Client: The target is bacterial rubrerythrin: MNVFDLAMEMEKNGEKYYRQLAEKTTNSGMKNILGMLAEDEVKHFQILQKLKDSSQVELLSTPILSGSKNVFQQLYDNKNWDDIPVNQVDLYKKAREIETNSFNFYMEKARAHTDPATQKMFFLIAEEEKRHEFLLDHIIQFVSRPQTWLENAEFNHLDQY

The starting minibinder is: QKLTKEELLSKYSPEDRKIIKKVLKVLKEVLNIDFNNPDVDLTYEQSEKGVKKLKKQGVSRFDAYYFIHELQKLVKQGDLSNELVKEIIELN

Computed backbone of the complex, before any changes:
């Protein structure tokens, strides 16, 4: 199985995991954030498919950190934290582990790959996976203590360059 | 199983060794990494801070991220130590 097929399978499994997490929450803000994460995995899959077909590709950066900050700001403004599934913290820790593994995969494959366009694209995807890992670190804290995390405006850390 | 200085450096080209020395110095002096701690796990903010510092020293963003990741793996595997890092940084 070539590197593109392996990476495409990883991205598809990541998308499925985020959609499964979204089904396990009724909070519309959490569904929105999990949906954005799932759509980033779809974007990566499509990029990999084009790279496999030797098509020209461009990664359009997703502003997932600022977008998620805006969702958390709305949760805070509306005091919408009563339906956060605090008993599901381990599911989000698993998602973070998946993102760490994806980052490691893309960094290793980018270094090993000889085609400069593919190497650059793997690195850009790796940077997005690192931002996903960072977002999930904050989601884990949020799910662990939703009211306190929002009241302390800890989501502002997502917007620090 | 800790590596000797010669064993570690033999894995890398002379060009990569120059980058590695810069990265180890940033990890030690800017990020305060304990190379004896196998549970090391740099945050996003620490990684970006290290990459930004290395870019100012002429290291590409890709190489900075790659070698920060690579050296962190060596710490987790027990292949680096504070003593070994000090030896490498002090090389001429």
């Amino acid at each position: 199985m070539n590197v593109f097929d392996l990476a495409m399978e990883m991205e598809k499994n990541g998308e499925k995991y985020y959609r499964q997490l979204a089904e396990k929450t009724t909070n519309s803000g959490m569904k929105n954030i999990l949906g954005m994460l799932a759509e980033d995995e779809v974007k990566h899959f499509q990029i990999l498919q084009k790279l496999k077909d030797s098509s020209q590709v461009e990664l359009l950066s997703t502003p997932i950190l600022s977008g998620s900050k805006n969702v958390f700001q709305q949760l805070y403004d509306n005091k919408n934290w009563d339906d956060i599934p605090v008993n599901q913290v381990d599911l989000y820790k698993k998602a973070r582990e998946i993102e760490t593994n994806s980052f490691n995969f893309y960094m290793e494959k980018a270094r090993a790959h000889t085609d400069p366009a593919t190497q650059k694209m793997f690195f850009l995807i790796a940077e997005e996976e690192k931002r996903h890992e960072f977002l999930l670190d904050h989601i884990i804290q949020f799910v662990s203590r939703p009211q306190t995390w929002l009241e302390n405006a800890e989501f502002n850390h997502l917007d620090q360059y | 199983q800790k590596l000797t200085k010669e064993e570690l450096l033999s894995k890398y080209s002379p060009e990569d060794r120059k980058i590695i020395k810069k990265v180890l110095k940033v990890l030690k002096e800017v990020l305060n990494i304990d190379f004896n701690n196998p549970d090391v796990d740099l945050t996003y903010e620490q990684s970006e801070k290290g990459v930004k510092k290395l870019k100012k020293q002429g290291v590409s963003r890709f190489d900075a991220y790659y070698f920060i990741h690579e050296l962190q793996k060596l710490v987790k595997q027990g292949d680096l130590s504070n003593e070994l890092v000090k030896e490498i940084i002090e090389l001429n």

Consultant: All structures and outcomes here are computed predictions, with no binding measured.

Client: What does Arg61Leu do to the starting binder?

Consultant: It brings a large predicted loss. Arg61, on the binder's fourth helix, lies against target Phe123 and forms a salt bridge with target Glu127. Leucine cannot supply that charge, and the variant has no reliable placement.

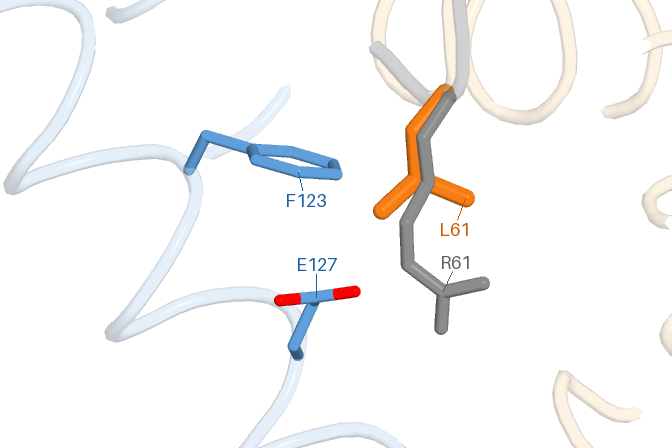
Arg61Leu overlaid on the starting pose near Phe123 and Glu127, with the old side chain gray, the new one orange and target residues blue. Each close-up shows one of several predicted models, with close polar atoms joined by dashes; some don't hold up in repeat predictions, and the text doesn't count them.

Client: And Lys73Glu, on the same helix?

Consultant: It ranks far lower, with no dependable binding mode. Lys73 pairs with target Glu108, so reversing its charge probably turns attraction into repulsion.

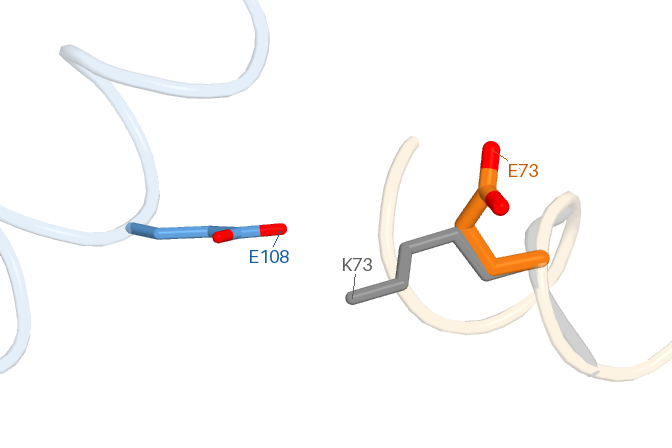
Lys73Glu overlaid on the starting pose beside target Glu108.

Client: What about Asp16Asn, on the second helix?

Consultant: The predicted loss is large, and the docking becomes uncertain. Asparagine is similar in size but neutral, which suggests that the starting design relies on Asp16's salt bridge to target Arg111.

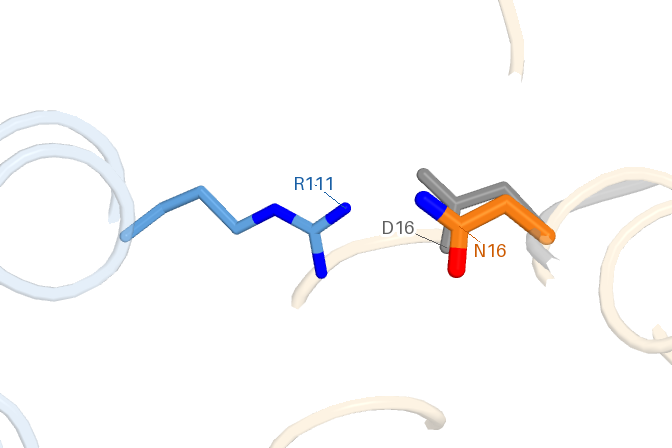
Asp16Asn overlaid on the starting pose beside target Arg111.

Client: How does Ser47Tyr fare, on the third helix?

Consultant: It gives a large predicted gain and becomes the baseline. Serine makes no consistent contact, whereas tyrosine reaches target Lys130, whose long hydrocarbon stem suits a ring. Binder Tyr65 also meets target Glu127. The added packing seems to outweigh losing Lys73's salt bridge.

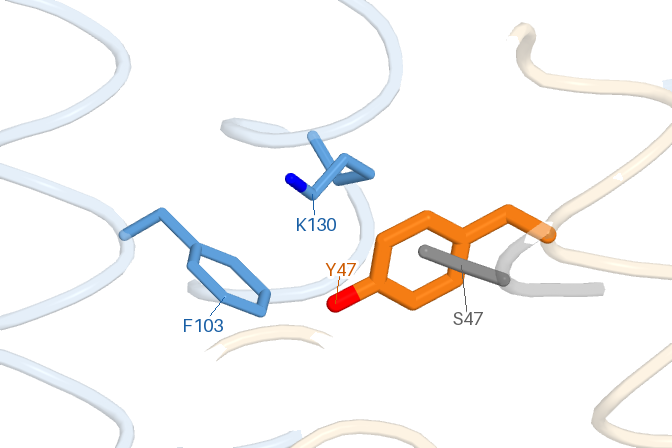
Ser47Tyr with target Phe103 and Lys130.

Client: What comes of Tyr47Ile + Tyr65Phe + His69Asn?

Consultant: That trial ranks lower. Ile47 no longer reaches target Lys130. On the fourth helix, Phe65 trades target Glu127 for Met107, while Asn69 leaves target Asn104 and hydrogen-bonds to Lys130. Losing the ring at 47 is a plausible cause, but the replacements cannot be separated.

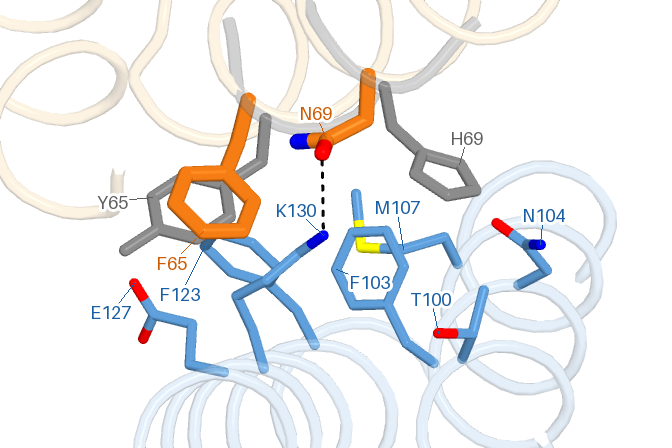
Tyr65Phe and His69Asn near target Phe103, Asn104, Met107, Phe123, Glu127 and Lys130.

Client: What happens with Arg61Met?

Consultant: A large loss is predicted. Methionine preserves the contact with target Phe123 but not the salt bridge to Glu127, so a long, greasy side chain appears insufficient without the charge.

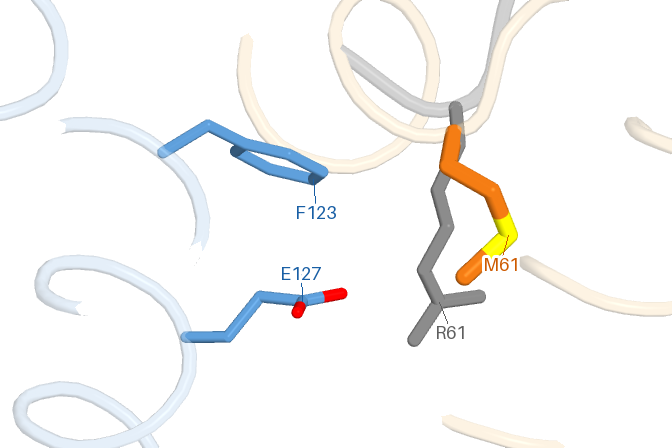
Arg61Met with target Phe123 and Glu127.

Client: And Glu45Tyr, on the third helix?

Consultant: It ranks higher and joins Tyr47 in the baseline. The glutamate rests against target Tyr161, while tyrosine lies against target Phe134 and Glu154, and pairing two aromatic rings probably helps. The binder's Leu42 backbone also gains a hydrogen bond to target Lys130, and Tyr47 reaches target Phe103. Asp16's salt bridge drops out, so it is evidently not needed in every design.

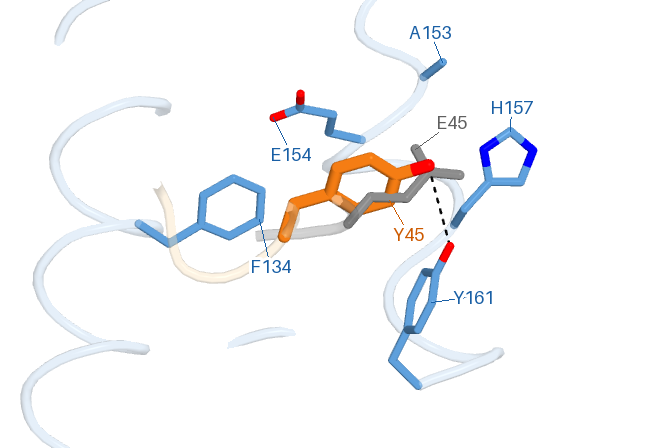
Glu45Tyr near target Phe134, Glu154 and Tyr161.

Client: What does Tyr65Phe do alone?

Consultant: The ranking is essentially unchanged, and the baseline keeps Tyr65. Either ring sits against target Phe103, Phe123 and Glu127, so the hydroxyl looks dispensable.

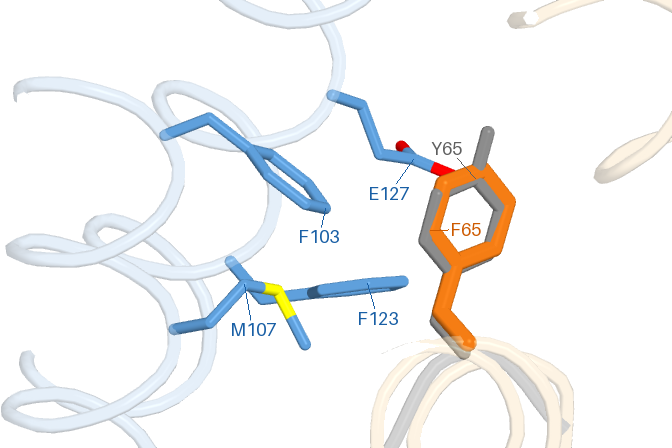
Tyr65Phe with target Phe103, Met107, Phe123 and Glu127.

Client: And Tyr45Phe?

Consultant: It ranks about level, so Tyr45 stays. Phenylalanine gives up target Glu154 but holds on to Phe134, which points to the ring contact as the useful part.

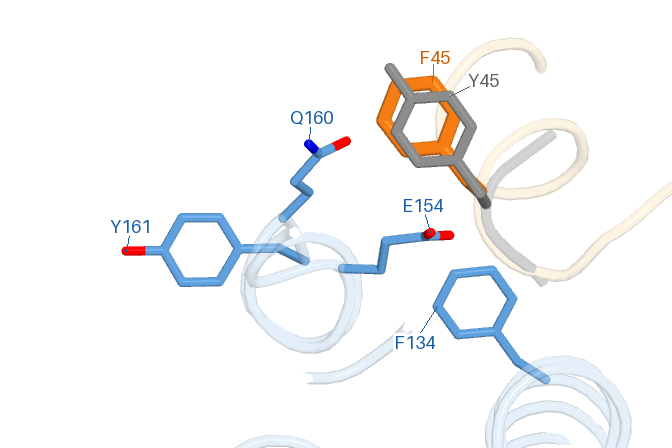
Tyr45Phe near target Phe134, Glu154 and Tyr161.

Client: What about Tyr47Phe?

Consultant: There is no clear predicted gain or loss, and Tyr47 remains. The binder shifts, with the ring keeping target Lys130 but exchanging Phe103 for Phe134, and Leu42's hydrogen bond disappears. Either ring seems to serve, though in different poses.

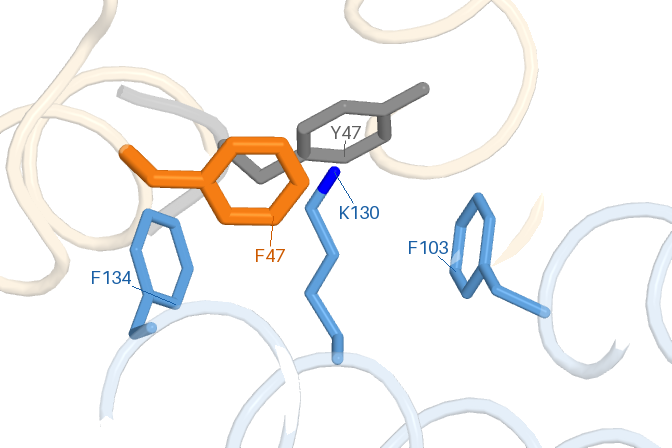
Tyr47Phe with target Phe103, Lys130 and Phe134.

Client: How does Thr43Ser + Tyr45Gly + Arg61His turn out?

Consultant: It falls far below the baseline. Binder positions 43, in a loop, and 45 both let go of target Phe134, and glycine also tends to destabilize helices. His61 still meets target Phe123, but offers Glu127 a hydrogen bond in place of a salt bridge. Any of these could contribute.

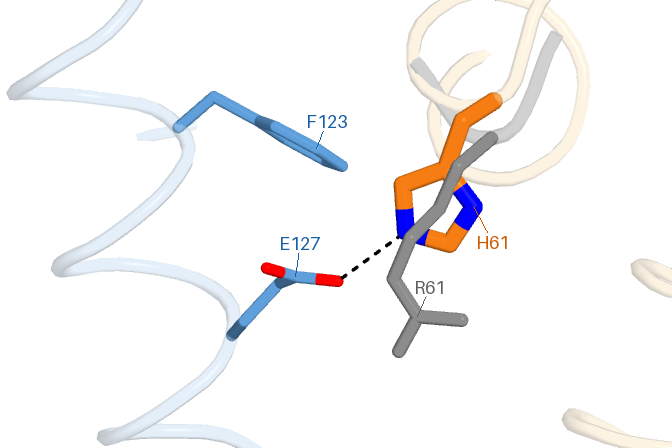
Arg61His with target Phe123 and Glu127.

Client: What is the effect of Glu48Ile, on the third helix?

Consultant: It produces a large predicted loss. Glu48 sits near the like charge of target Glu127 and against target Tyr161, which isoleucine only grazes. Removing a repulsion ought to help, so the local contacts explain this poorly. Tyr45 loses target Phe134 and Leu42 loses its hydrogen bond, suggesting a wider disturbance.

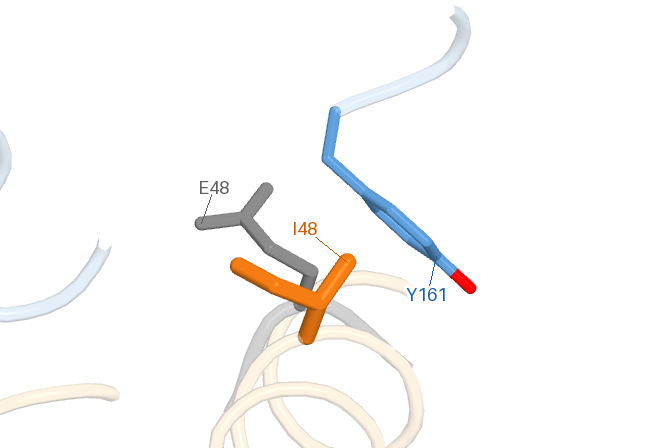
Glu48Ile beside target Tyr161.

Client: And Tyr65Phe + Tyr66Phe + His69Asn, all on the fourth helix?

Consultant: The combination ranks lower. Phe65 loses target Glu127, and Phe66 adds target Met107 to its Arg111 contact. Asn69 keeps target Phe103 and the hydrogen bond to Asn104, but lacks histidine's contact with Met107 and hydrogen bond to Arg111. Since Tyr65Phe alone is neutral, suspicion falls on the other replacements or their combination.

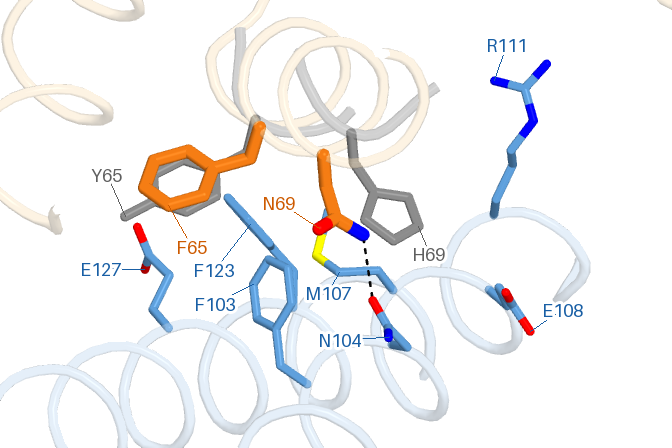
Tyr65Phe and His69Asn near target Phe103, Asn104, Met107, Arg111, Phe123 and Glu127.

Client: What does His69Asp do?

Consultant: The prediction is a large loss. Aspartate retains only target Phe103, giving up Met107 and the hydrogen bonds to Asn104 and Arg111. A short, charged side chain probably fits this partly hydrophobic patch poorly, especially with target Glu108 nearby.

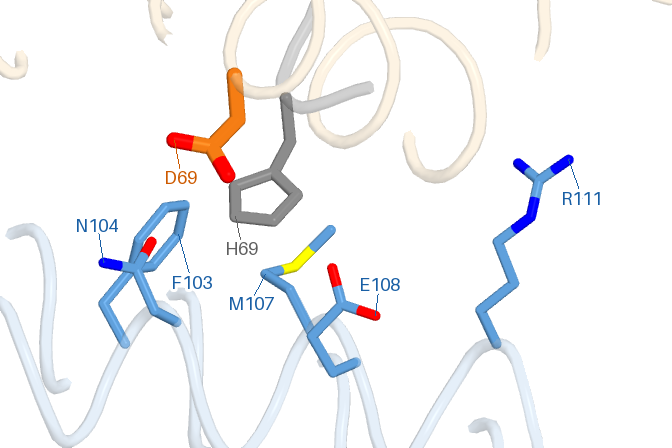
His69Asp with target Phe103, Asn104, Met107, Glu108 and Arg111.

Client: What about Asp41Ser + Leu42Ala + Lys73Arg?

Consultant: This ranks far lower. The binder's loop loses Asp41's salt bridge to target Arg96 and Leu42's backbone hydrogen bond to target Lys130. Arg73 pairs with target Glu108, where the baseline's lysine sits near the like charge of Arg111. That looks favorable, so the loop is the likelier cause, though no replacement is isolated.

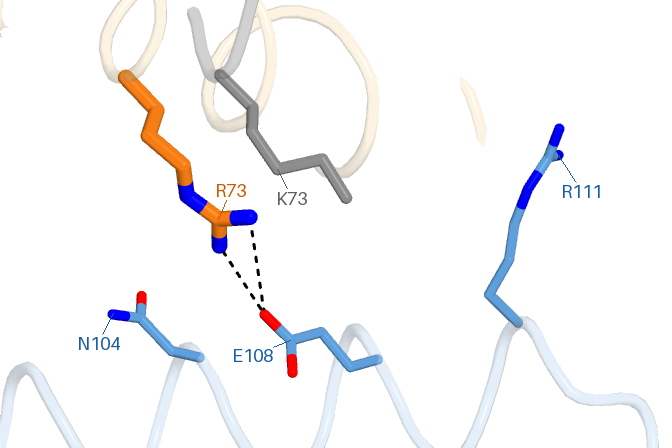
Lys73Arg with target Asn104, Glu108 and Arg111.

Client: How does Arg61Tyr fare?

Consultant: It is a large predicted loss, with no trustworthy pose. A ring might suit target Phe123, but like leucine and methionine, tyrosine offers no positive charge to Glu127, the probable common failing.

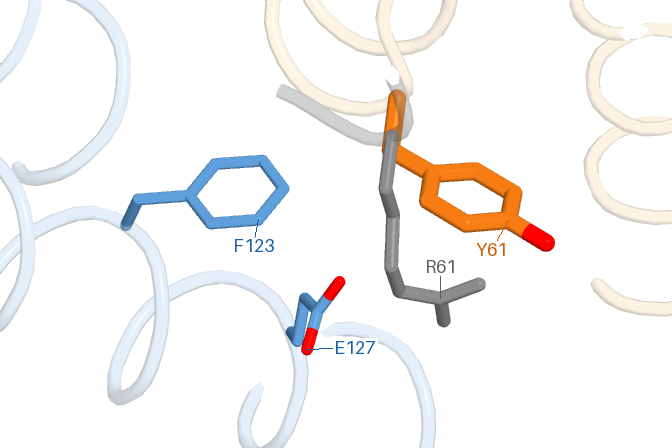
Arg61Tyr overlaid on the baseline pose near target Phe123 and Glu127.

Client: And Tyr44Trp + Tyr66Trp + Glu70Gln?

Consultant: Together they give a predicted gain and become the baseline. Trp44, on the third helix, covers the same target residues as tyrosine: Leu65, Lys130, Arg131 and Phe134. Trp66 extends from target Arg111 to Met107 and Glu108. Gln70, on the fourth helix, gives up a salt bridge to Arg111 and only brushes Glu108, while binder Asp16 pairs with Arg111 again. Larger rings may bury more surface, but the credit belongs to the set.

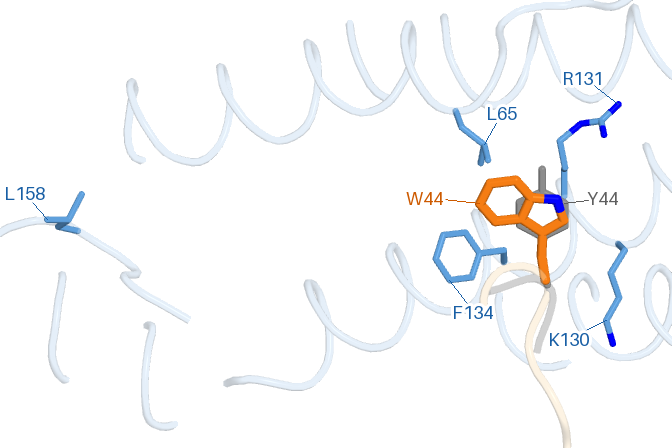
Tyr44Trp with target Leu65, Lys130, Arg131, Phe134 and Leu158.

Client: Which design ranks highest overall?

Consultant: The one carrying Tyr44Trp + Glu45Tyr + Ser47Tyr + Tyr66Trp + Glu70Gln. It ranks far above the start, with a confidently predicted interface.

Its sequence is: QKLTKEELLSKYSPEDRKIIKKVLKVLKEVLNIDFNNPDVDLTWYQYEKGVKKLKKQGVSRFDAYWFIHQLQKLVKQGDLSNELVKEIIELN

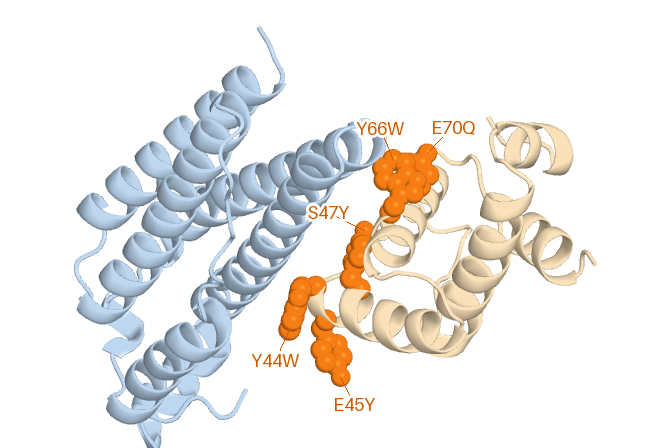
The final complex, with the target pale blue, the binder pale orange and side chains that differ from the start as orange spheres.

Client: What does this target want from a binder?

Consultant: The predictions favor aromatic rings from two helices, supported by matched charges. On the binder's third helix, that means rings at 44, 45 and 47 covering target Phe134 and Lys130. On the fourth, Phe62, Tyr65 and Trp66 cover the surface formed by target Phe103, Met107, Arg111 and Phe123. Tyrosine and phenylalanine rank alike at 45, 47 and 65 when swapped singly, and tryptophan at 44 and 66 is supported only together with Gln70.

Among the binder's polar residues, the predictions favor arginine at 61 for target Glu127, a positive charge at 73 for target Glu108, aspartates at 16 and 63 for target Arg111, and histidine at 69 near target Asn104 and Met107, though 63 is never varied. They also favor keeping Glu48 and the loop from 41 to 43. The things to avoid are uncharged side chains at 61, asparagine at 16, acids at 69 or 73, and trimming the rings or loop residues that reach the target.